# Maturing a Nanobody Against Ependymin, Design by Design

The target is ependymin from Carangaria, shown here in a sequence that may be a single domain: MRALVLLACLSVGCLAQRPQKCTSPPLLTGSLSVSTASEKLTAFAKYSYDALGQRIRLRQFGSYNNKTFHLDLLLLYRQGVMYKINYRNQTCCKKPLDVAFHPLAIPQNASLLGQVVLGSSSGPGQGVLVNSWAGELQMRKGKAKYMSTVTEFGCVPVSTLFHTSRSGWVVTSFFNNVIGLLDPGQLIPPAFCKGAQLEAMDGEDPVNFYSLF
The binder is a nanobody, numbered sequentially along its chain, and it started as: EVQLVESGGGLVQPGGSLRLSCAASGVTYPFDFSGWFRQAPGKGREFVATHFKDGDVERTNYADSVKGRFTISRDNAGNSVYLQMNSLRAEDTAVYYCLFKAHDGRGLGRSYKYWGQGTQVTVSS

This is the structural model for those sequences.
Amino acid sequence: MRALVLLACLSVGCLAQRPQKCTSPPLLTGSLSVSTASEKLTAFAKYSYDALGQRIRLRQFGSYNNKTFHLDLLLLYRQGVMYKINYRNQTCCKKPLDVAFHPLAIPQNASLLGQVVLGSSSGPGQGVLVNSWAGELQMRKGKAKYMSTVTEFGCVPVSTLFHTSRSGWVVTSFFNNVIGLLDPGQLIPPAFCKGAQLEAMDGEDPVNFYSLF
Amino acid sequence: EVQLVESGGGLVQPGGSLRLSCAASGVTYPFDFSGWFRQAPGKGREFVATHFKDGDVERTNYADSVKGRFTISRDNAGNSVYLQMNSLRAEDTAVYYCLFKAHDGRGLGRSYKYWGQGTQVTVSS
């Protein structure tokens, strides 16, 4: 009996050695960059991500078509609204969300490209083990190719690449990531947003962090 | 080419009801986001109601001035949107426009957005 249990445990251990598809930590704070060549977009953002409450804060600045911009967004998916926040004049634009929340995760149809060490594997604490995944997401107008790299332990995002026929490659790099919310107040609308009425935006927004969710 | 045609406008007495319809033609894919907006003479276009559906996620939003009186709905194919207007008031008098909007799945990239031509709603004795 004990020998059969030991053999079963060893067999399960061998099967569990392959990298598994995973979902990011539900609470993340950090920074990211987004760029596209086809849209002449380069942007940096500080972000707060809460998959439990389906809330994202993005404080962005960047360049689009050689013009600089700043954009401070709070996306509240459960309420179906987003706030465009301007602290300098203490105003808010409140708008209906026109996208659904999608947690940061490796899609179930992904194929493992490989597992590598970032840094050194010559000693403890010298490197970070990461997995790179690739595949395709079905879209209303064709397919989006993707490649995502996450840490083996913790499934923390490192990079995500998406390619669509309309947007080309959209490259997102994640850095300064911390599991948890460093400032939970970032996910609550400021007091001066109280009483903001819903309005719809005209025009298209640049491709940005929330477009990847 | 995609065209949106509103219908169901007209003259109605205060307290009456109207049902607006908006149908999209020339469409090759369903829309996730639809809505109704209105513009009174001398004023800007204002939000009335929106409907969003993507898979199991469904949301409706109403302007405070119409909440409880107006109901937005749409057909299962997502190519028609309706606005049931009850307990109409003089201040509801405006040209009503429908809007359809879609993204390439998960909001990746740009959206497709179309406005209707407008239908007049007049509430008066």
């Amino acid at each position: 009996m004990r020998a059969l249990v030991l053999l079963a445990c060893l067999s399960v251990g061998c099967l569990a050695q392959r990298p598994q598809k995973c979902t990011s930590p539900p609470l993340l704070t950090g920074s990211l960059s987004v760029s596209t060549a086809s849209e002449k977009l380069t942007a940096f953002a500080k972000y707060s991500y809460d998959a439990l409450g389906q809330r994202i804060r993005l404080r962005q600045f960047g360049s689009y078509n050689n013009k600089t911009f700043h954009l401070d967004l709070l996306l509240l998916y459960r309420q179906g609204v987003m706030y465009k926040i301007n602290y300098r004049n203490q105003t808010c634009c409140k708008k209906p969300l026109d996208v659904a929340f999608h947690p940061l995760a490796i899609p179930q149809n992904a194929s493992l490209l490989g597992q590598v060490v970032l840094g050194s594997s010559s000693g403890p604490g010298q490197g970070v083990l990461v997995n790179s995944w690739a595949g395709e997401l079905q879209m209303r107008k064709g397919k989006a190719k993707y490649m995502s790299t996450v840490t083996e332990f913790g499934c923390v995002p490192v990079s995500t690449l998406f390619h669509t026929s309309r947007s080309g490659w959209v490259v997102t790099s994640f850095f300064n990531n911390v599991i948890g919310l460093l400032d939970p107040g970032q996910l609550i609308p400021p007091a001066f947003c109280k009483g903001a009425q819903l309005e719809a935006m005209d025009g298209e927004d640049p491709v940005n962090f929330y477009s990847l969710f | 080419e995609v065209q949106l045609v509103e219908s169901g406008g007209g003259l109605v007495q205060p307290g009456g009801s109207l049902r607006l319809s908006c149908a999209a033609s020339g469409v090759t894919y369903p829309f996730d986001f639809s809505g109704w907006f209105r513009q009174a003479p001398g004023k800007g276009r204002e939000f009335v109601a929106t409907h969003f559906k993507d898979g199991d996620v469904e949301r409706t939003n109403y302007a405070d001035s119409v909440k409880g009186r107006f109901t937005i709905s749409r057909d299962n194919a997502g190519n028609s949107v309706y606005l049931q207007m009850n307990s109409l008031r003089a201040e509801d008098t405006a040209v009503y426009y429908c809007l359809f909007k879609a993204h390439d799945g998960r909001g990746l990239g740009r959206s497709y957005k179309y406005w209707g031509q407008g239908t007049q709603v007049t509430v008066s004795s």

Every structure and binding effect described here was computed by structure-based prediction; none was measured.

1. The first design carried T50F+F52K, and against the parent (the best design so far, here the starting nanobody) it was predicted to be much weaker. Both positions sit in CDR2. In the parent, T50 grazed the target's P96, while F52 lay against D98, V99 and A100. The new design had no reliable predicted placement, so its contacts cannot be read. A likely factor is that K52 put a charge where a greasy ring had met V99 and A100. The parent was kept.

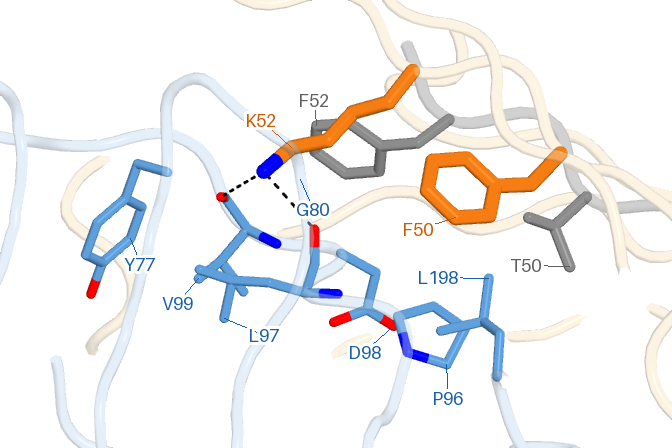
Close-up of T50F and F52K near target residues P96, D98 and V99, with the old side chains in gray, the new ones in orange and the target in blue. Each close-up shows one of several predicted models, with close polar atoms joined by dashes; some don't hold up in repeat predictions, and the text doesn't count them.

2. The second design, F52L+R110E, likely made the binder neither tighter nor looser than the parent, by prediction. L52, in CDR2, touched D98, V99 and A100 only lightly where F52 had rested firmly. In CDR3, R110 had formed a salt bridge with the target's E204; E110 formed one with R166 instead and added a hydrogen bond to S167. Swapping the binder's charge probably just exchanged one charged partner for another. The parent stayed unchanged.

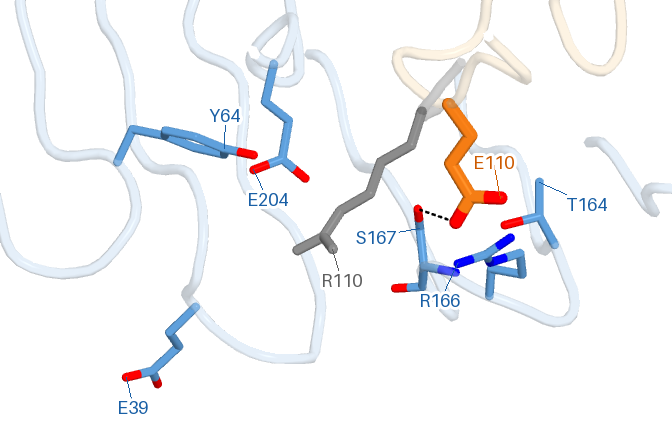
Close-up of R110E, with target residues R166, S167 and E204.

3. Once T50F+G109M+K113D was introduced, the binder became a much weaker one, according to the prediction. F50 rested on the target's P96 and L198, and M109, in CDR3, reached T164 and Y210, so contact was gained at both places. D113, also in CDR3, kept only a light touch on M201, losing those K113 had made to D202 and G203. A plausible cost is electrostatic: the binder's R110 now lay beside the target's R166, two positive charges together. The parent was retained.

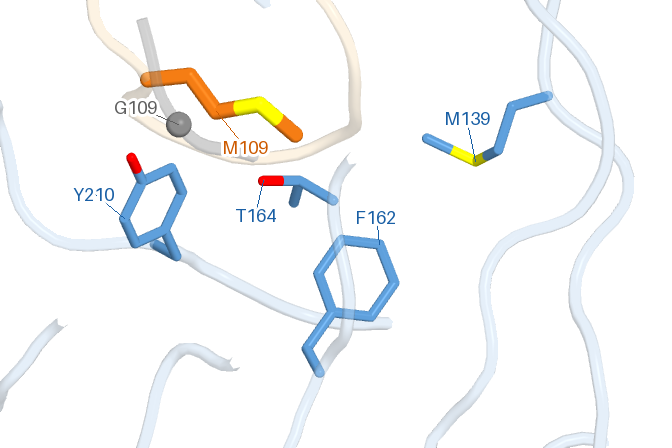
Close-up of G109M near target residues T164 and Y210, with the old binder laid onto the new pose.

4. With F52I+Y112P, predicted affinity for the target stayed put. I52 kept F52's contacts with D98, V99 and A100, as a greasy side chain might. In CDR3, Y112 had rested on K141 and R166 and hydrogen-bonded to R166; P112 only brushed them. Elsewhere, the binder's R45 gained a salt bridge with D202, while R59 lost its hydrogen bond to the backbone of V99. The parent was not replaced.

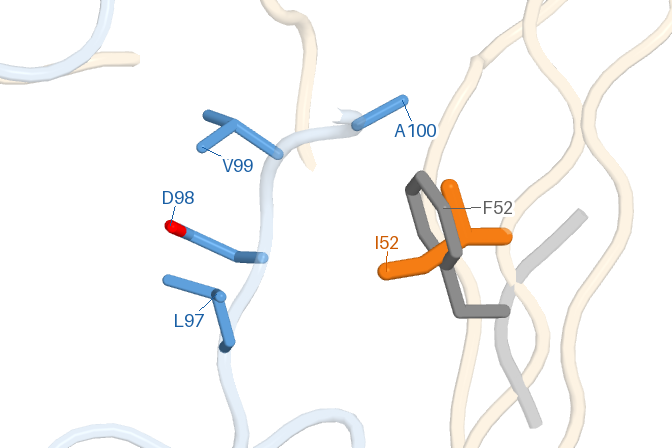
Close-up of F52I, with target residues D98, V99 and A100.

5. The K101I+L108F+K113S substitution was predicted to reduce affinity for the target greatly. All three positions are in CDR3. K101 had paired its charge with D98; I101 still touched D98, and M201 too, but without a salt bridge. F108 kept F162 and reached T164, V170 and S211, yet lost L212. S113 made only faint contact. Losing the positive charge opposite D98 probably hurt, though three mutations came together. The parent remained.

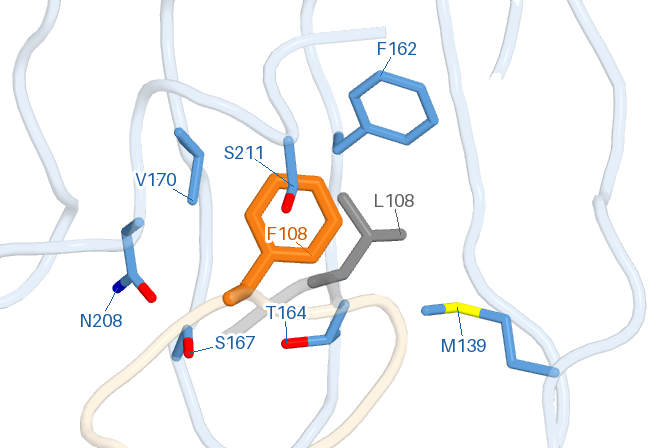
Close-up of L108F among target residues F162, T164, V170 and S211.

6. Given Y29F+F52L, the binder was predicted to bind the target better. F29, in CDR1, rested on R140 where Y29 had rested on K141. L52 kept V99 and A100 but gave up firm contact with D98. Around them, the binder's F37 and L99 settled on M201, and R45 on D202. Leucine may simply have suited this small, greasy patch, but F52L had made no difference alongside R110E, so the gain cannot be assigned to it alone. Both mutations entered the parent.

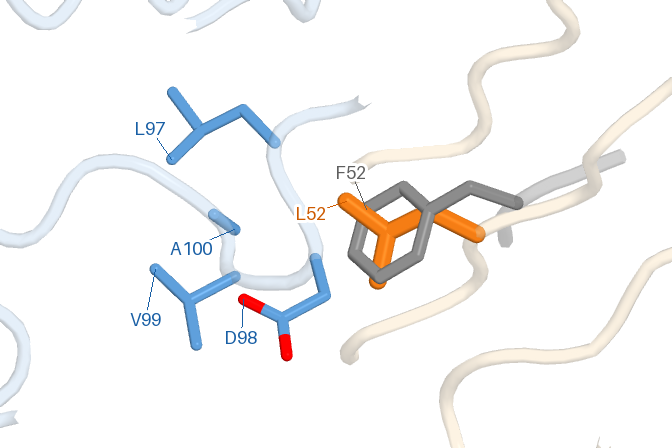
Close-up of F52L, with target residues D98, V99 and A100.

7. L52F+G105Y vs. the new parent: much weaker, by prediction. F52 regained contact with D98, V99 and A100, and Y105, in CDR3, lightly touched M139, F162 and S211. In exchange, framework contacts disappeared: F37 with A200, R45 with D202, and F47 with P96. The added bulk, particularly a large ring in place of glycine, may have disturbed the fit. The parent kept L52 and G105.

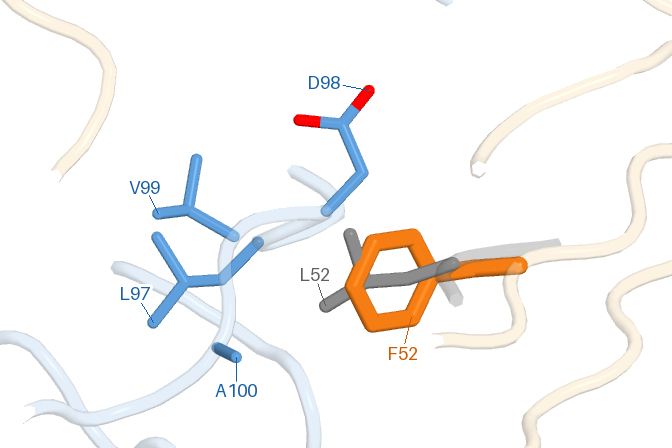
Close-up of L52F, with target residues D98, V99 and A100.

8. T50N+H103Y likely made the binder much looser than the parent, the prediction indicated. N50 only skimmed P96, where T50 had rested more closely. In CDR3, H103 had hydrogen-bonded to the target's D98 and lain against D98 and V99; Y103 kept only V99. R59 gained contact with Y77, which evidently did not compensate. The missing hydrogen bond to D98 is a reasonable suspect. The parent was unchanged.

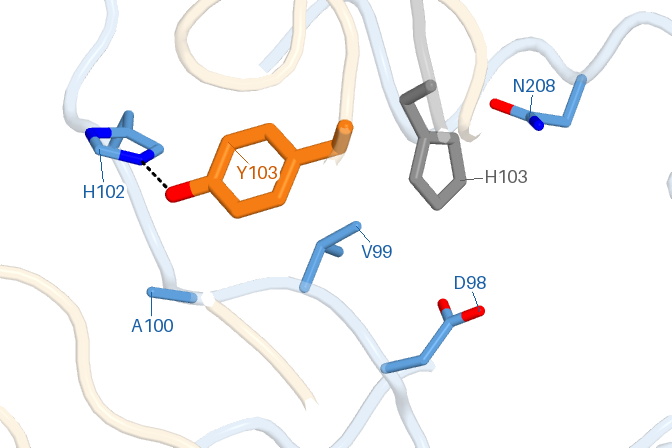
Close-up of H103Y, with target residues D98 and V99.

9. Once D32I+F33I was introduced, the binder became a much weaker one in the model. Both residues are in CDR1. D32 had formed a salt bridge with the target's R140, and F33 had rested on P96, D98 and M201. The mutant could not be placed dependably, so no new contacts can be described. Isoleucine has no charge to offer R140, which probably contributed. The parent kept D32 and F33.

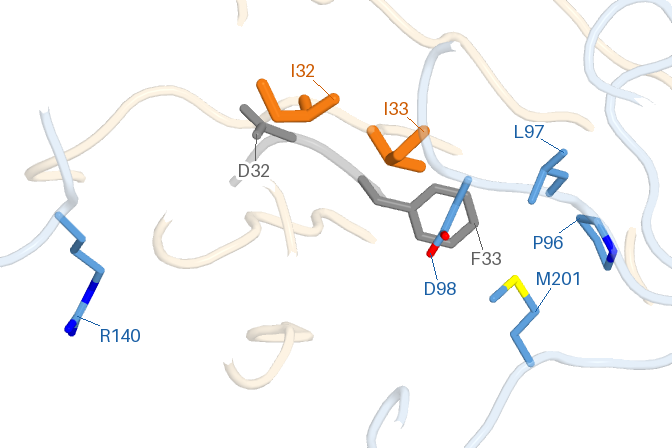
Close-up of D32I and F33I, with target residues P96, D98, R140 and M201.

10. With D104H+R110Y, predicted affinity for the target fell sharply. Both positions are in CDR3. H104 gained contact with M139, and Y110 stayed against R166 as R110 had. The losses lay elsewhere: K101 no longer formed its salt bridge with D205, R45 left D202, and L99 left M201. The weakened charge pairing may explain part of the drop. The parent was retained.

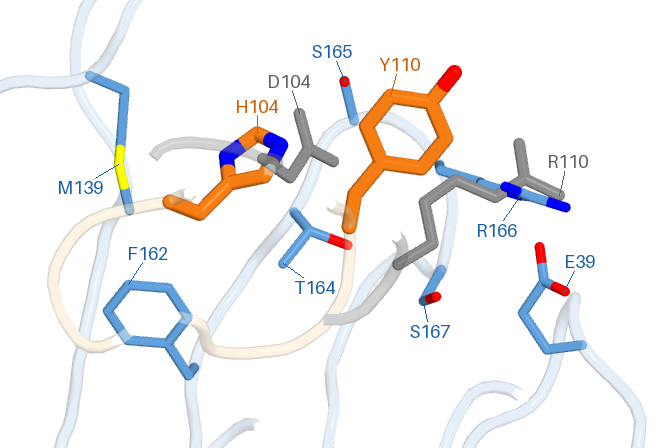
Close-up of D104H and R110Y, with target residues M139 and R166.

11. The L52Y+Y112R substitution was predicted to reduce affinity for the target by a wide margin. L52 had rested on V99 and A100, while Y112 had no steady contact in this parent. The new design's placement was too uncertain to interpret. Tyrosine is larger and more polar than leucine, and so probably a poorer match for V99 and A100. Neither mutation was kept.

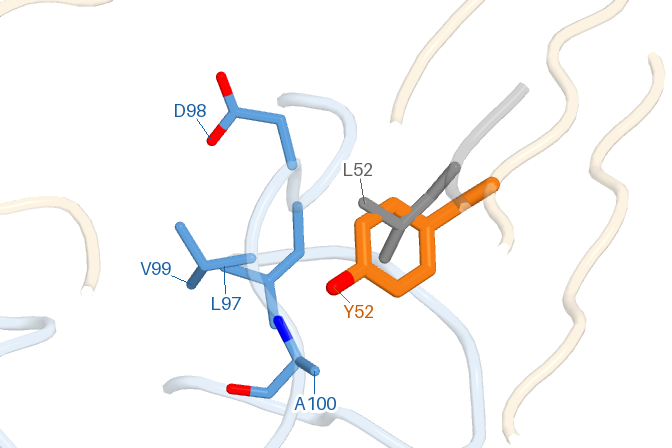
Close-up of L52Y, with target residues V99 and A100.

12. Given S34A+V57T+R110E, the binder was predicted to bind the target better. Position 34, in CDR1, made no steady contact before or after. T57, in CDR2, stayed on A100 as V57 had. E110 only grazed R166 and M139, though L108 gained a hydrogen bond from its backbone to T164. The contacts do not clearly explain the gain; removing a positive charge beside the positive R166 is one possibility. All three mutations joined the parent.

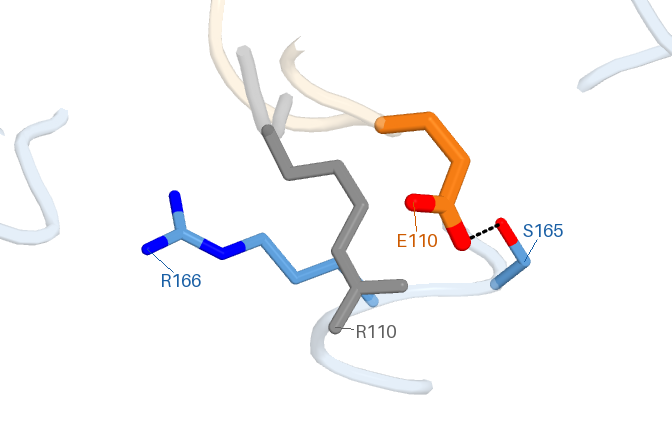
Close-up of R110E near target residue R166, with the old binder laid onto the new pose.

13. D32Y+L108Y vs. the parent: weaker, by prediction. Y32 made no steady contact, so the salt bridge between D32 and the target's R140 was gone. Y108 stayed on F162 but exchanged L212 for F213 and lost the backbone hydrogen bond to T164. The backbones of P30 and H103 also lost hydrogen bonds to R140. The absence of a negative charge facing R140 probably mattered. The parent was kept.

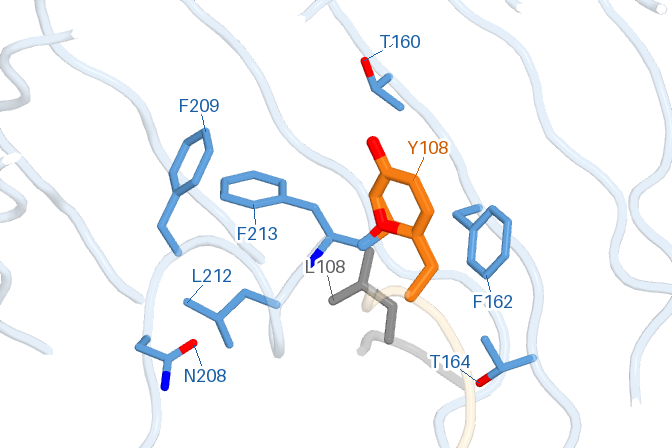
Close-up of L108Y, with target residues F162, L212 and F213.

14. R59V+K101R likely made the binder tighter than the parent, by prediction. In CDR2, R59 had hydrogen-bonded to the backbone of Y77 and rested on Y77, R78 and G80; V59 touched that stretch only lightly. In CDR3, R101 kept the salt bridges K101 had made with D98 and D205. Arginine preserves the positive charge those acids call for, but the contacts alone do not show why the pair was better. Both mutations were carried forward.

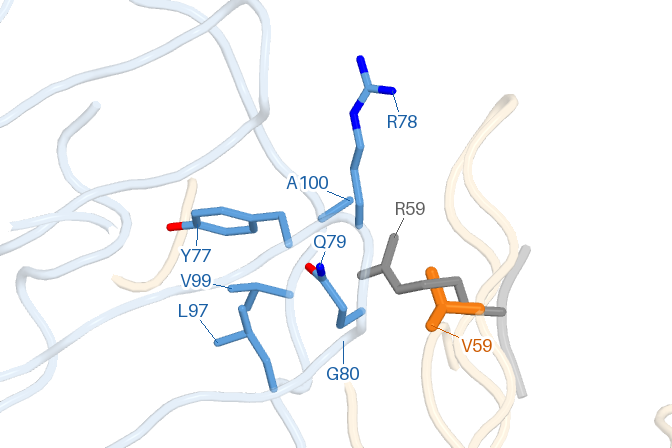
Close-up of R59V, with target residues Y77, R78, Q79 and G80.

15. Once F33N+G107L was introduced, the binder became a much weaker one, the model predicted. N33 stayed on D98 but lost P96 and M201. L107, in CDR3, gained contact with L212. Framework residues F37 and R45 lost M201 and D202 respectively, and L99 also left M201. Asparagine is smaller and more polar than phenylalanine, a likely handicap beside P96 and M201. The parent did not change.

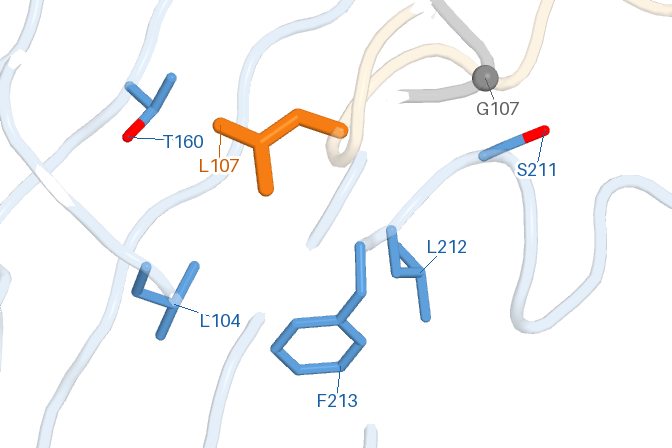
Close-up of G107L near target residue L212, with the old binder laid onto the new pose.

16. With R106Y+G107F, predicted affinity for the target decreased. Both positions are in CDR3. Y106 rested on F162 and L212, which R106 had only brushed, and F107 met N208 and F209. Yet L108 lost its backbone hydrogen bonds to T164 and S167, and R45 lost its salt bridge with D202. Two large rings may have crowded this part of the loop. The parent stayed in place.

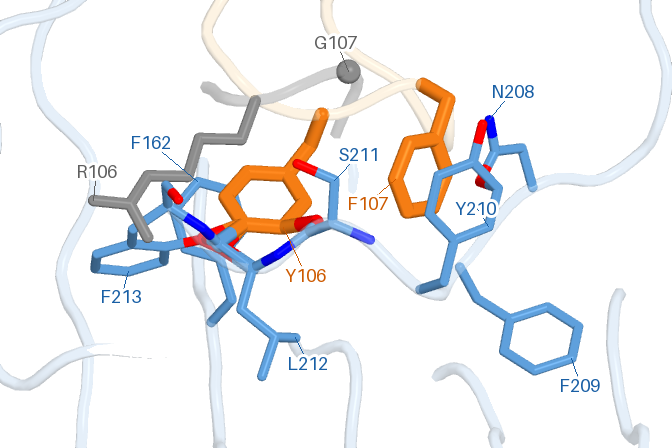
Close-up of R106Y and G107F, with target residues F162, N208, F209 and L212.

17. The V59G+K113L substitution was predicted to reduce affinity for the target strongly. G59 lost even V59's light contacts. L113 remained on M201, but the hydrogen bonds K113 had made to the backbone of M201 and G203 vanished. The whole binder shifted, and R45 lost D202. Leucine's side chain cannot form hydrogen bonds, which probably contributed. The parent was kept.

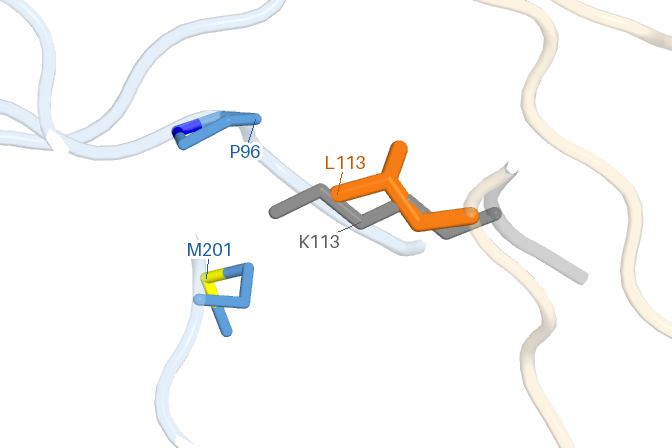
Close-up of K113L near target residue M201, with the old binder laid onto the new pose.

18. Given F29E+L108W+G109F, the binder was predicted to bind the target much worse. E29 met R140 only through a backbone hydrogen bond, and D32 lost its salt bridge with that residue. W108 left F162, V170 and L212 for N208 and S211. F109 rested on F162, S167 and L212 but lost G109's backbone hydrogen bond to R166. Tryptophan was probably too large for leucine's place. None of the three mutations was retained.

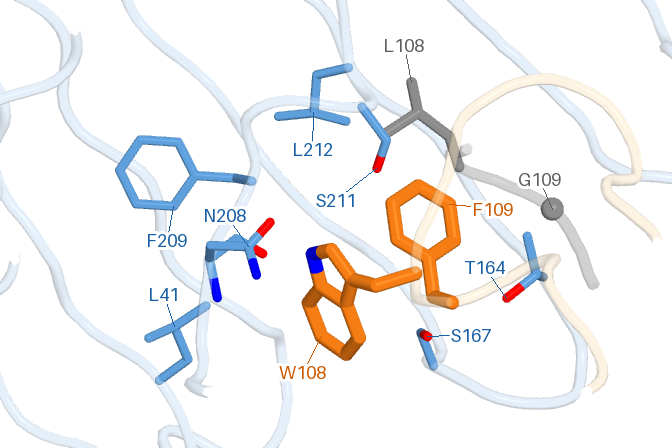
Close-up of L108W and G109F, with target residues S167, N208, S211 and L212, and the old binder laid onto the new pose.

The best design was therefore the parent from design 14, carrying Y29F, S34A, F52L, V57T, R59V, K101R and R110E, and it was predicted to be far stronger than the starting nanobody: EVQLVESGGGLVQPGGSLRLSCAASGVTFPFDFAGWFRQAPGKGREFVATHLKDGDTEVTNYADSVKGRFTISRDNAGNSVYLQMNSLRAEDTAVYYCLFRAHDGRGLGESYKYWGQGTQVTVSS

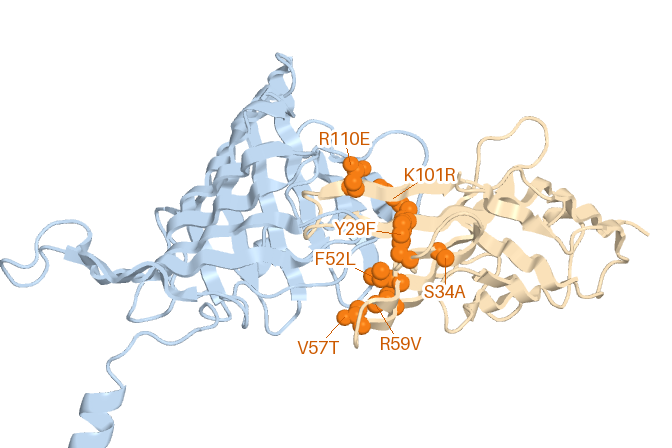
The whole final complex, with the target in pale blue, the binder in pale orange and the side chains that differ from the start as orange spheres.

What this target wants from a binder

The predictions favor a binder that matches both the charges and the greasy patches of ependymin. A positive side chain at 101 suits the target's D98 and D205: arginine kept both salt bridges, while isoleucine appeared in a design predicted to be much weaker. A negative D32 suits R140, and both designs that replaced it were predicted to be weaker. K113 is best left alone, since aspartate, serine and leucine there all came with large predicted losses.

Greasy side chains belong at 33, 52 and 108. F33 covers P96 and M201, and L108 fits among F162, V170 and L212; the aromatic replacements tried at 108 all accompanied weaker predicted binding. At 52, leucine or isoleucine was tolerated, whereas lysine and, in the later parent, phenylalanine and tyrosine came with large predicted losses. H103, which hydrogen-bonds to D98, also looks worth keeping.

The predictions advise against bulk at the CDR3 glycines 105, 107 and 109, even where it adds contacts, and against changing T50. Most of these mutations were tested in combination, so such lessons remain provisional. The same doubt covers the predicted gains: Y29F, S34A, V57T, R59V and R110E each arrived with partners, and none can claim an improvement alone.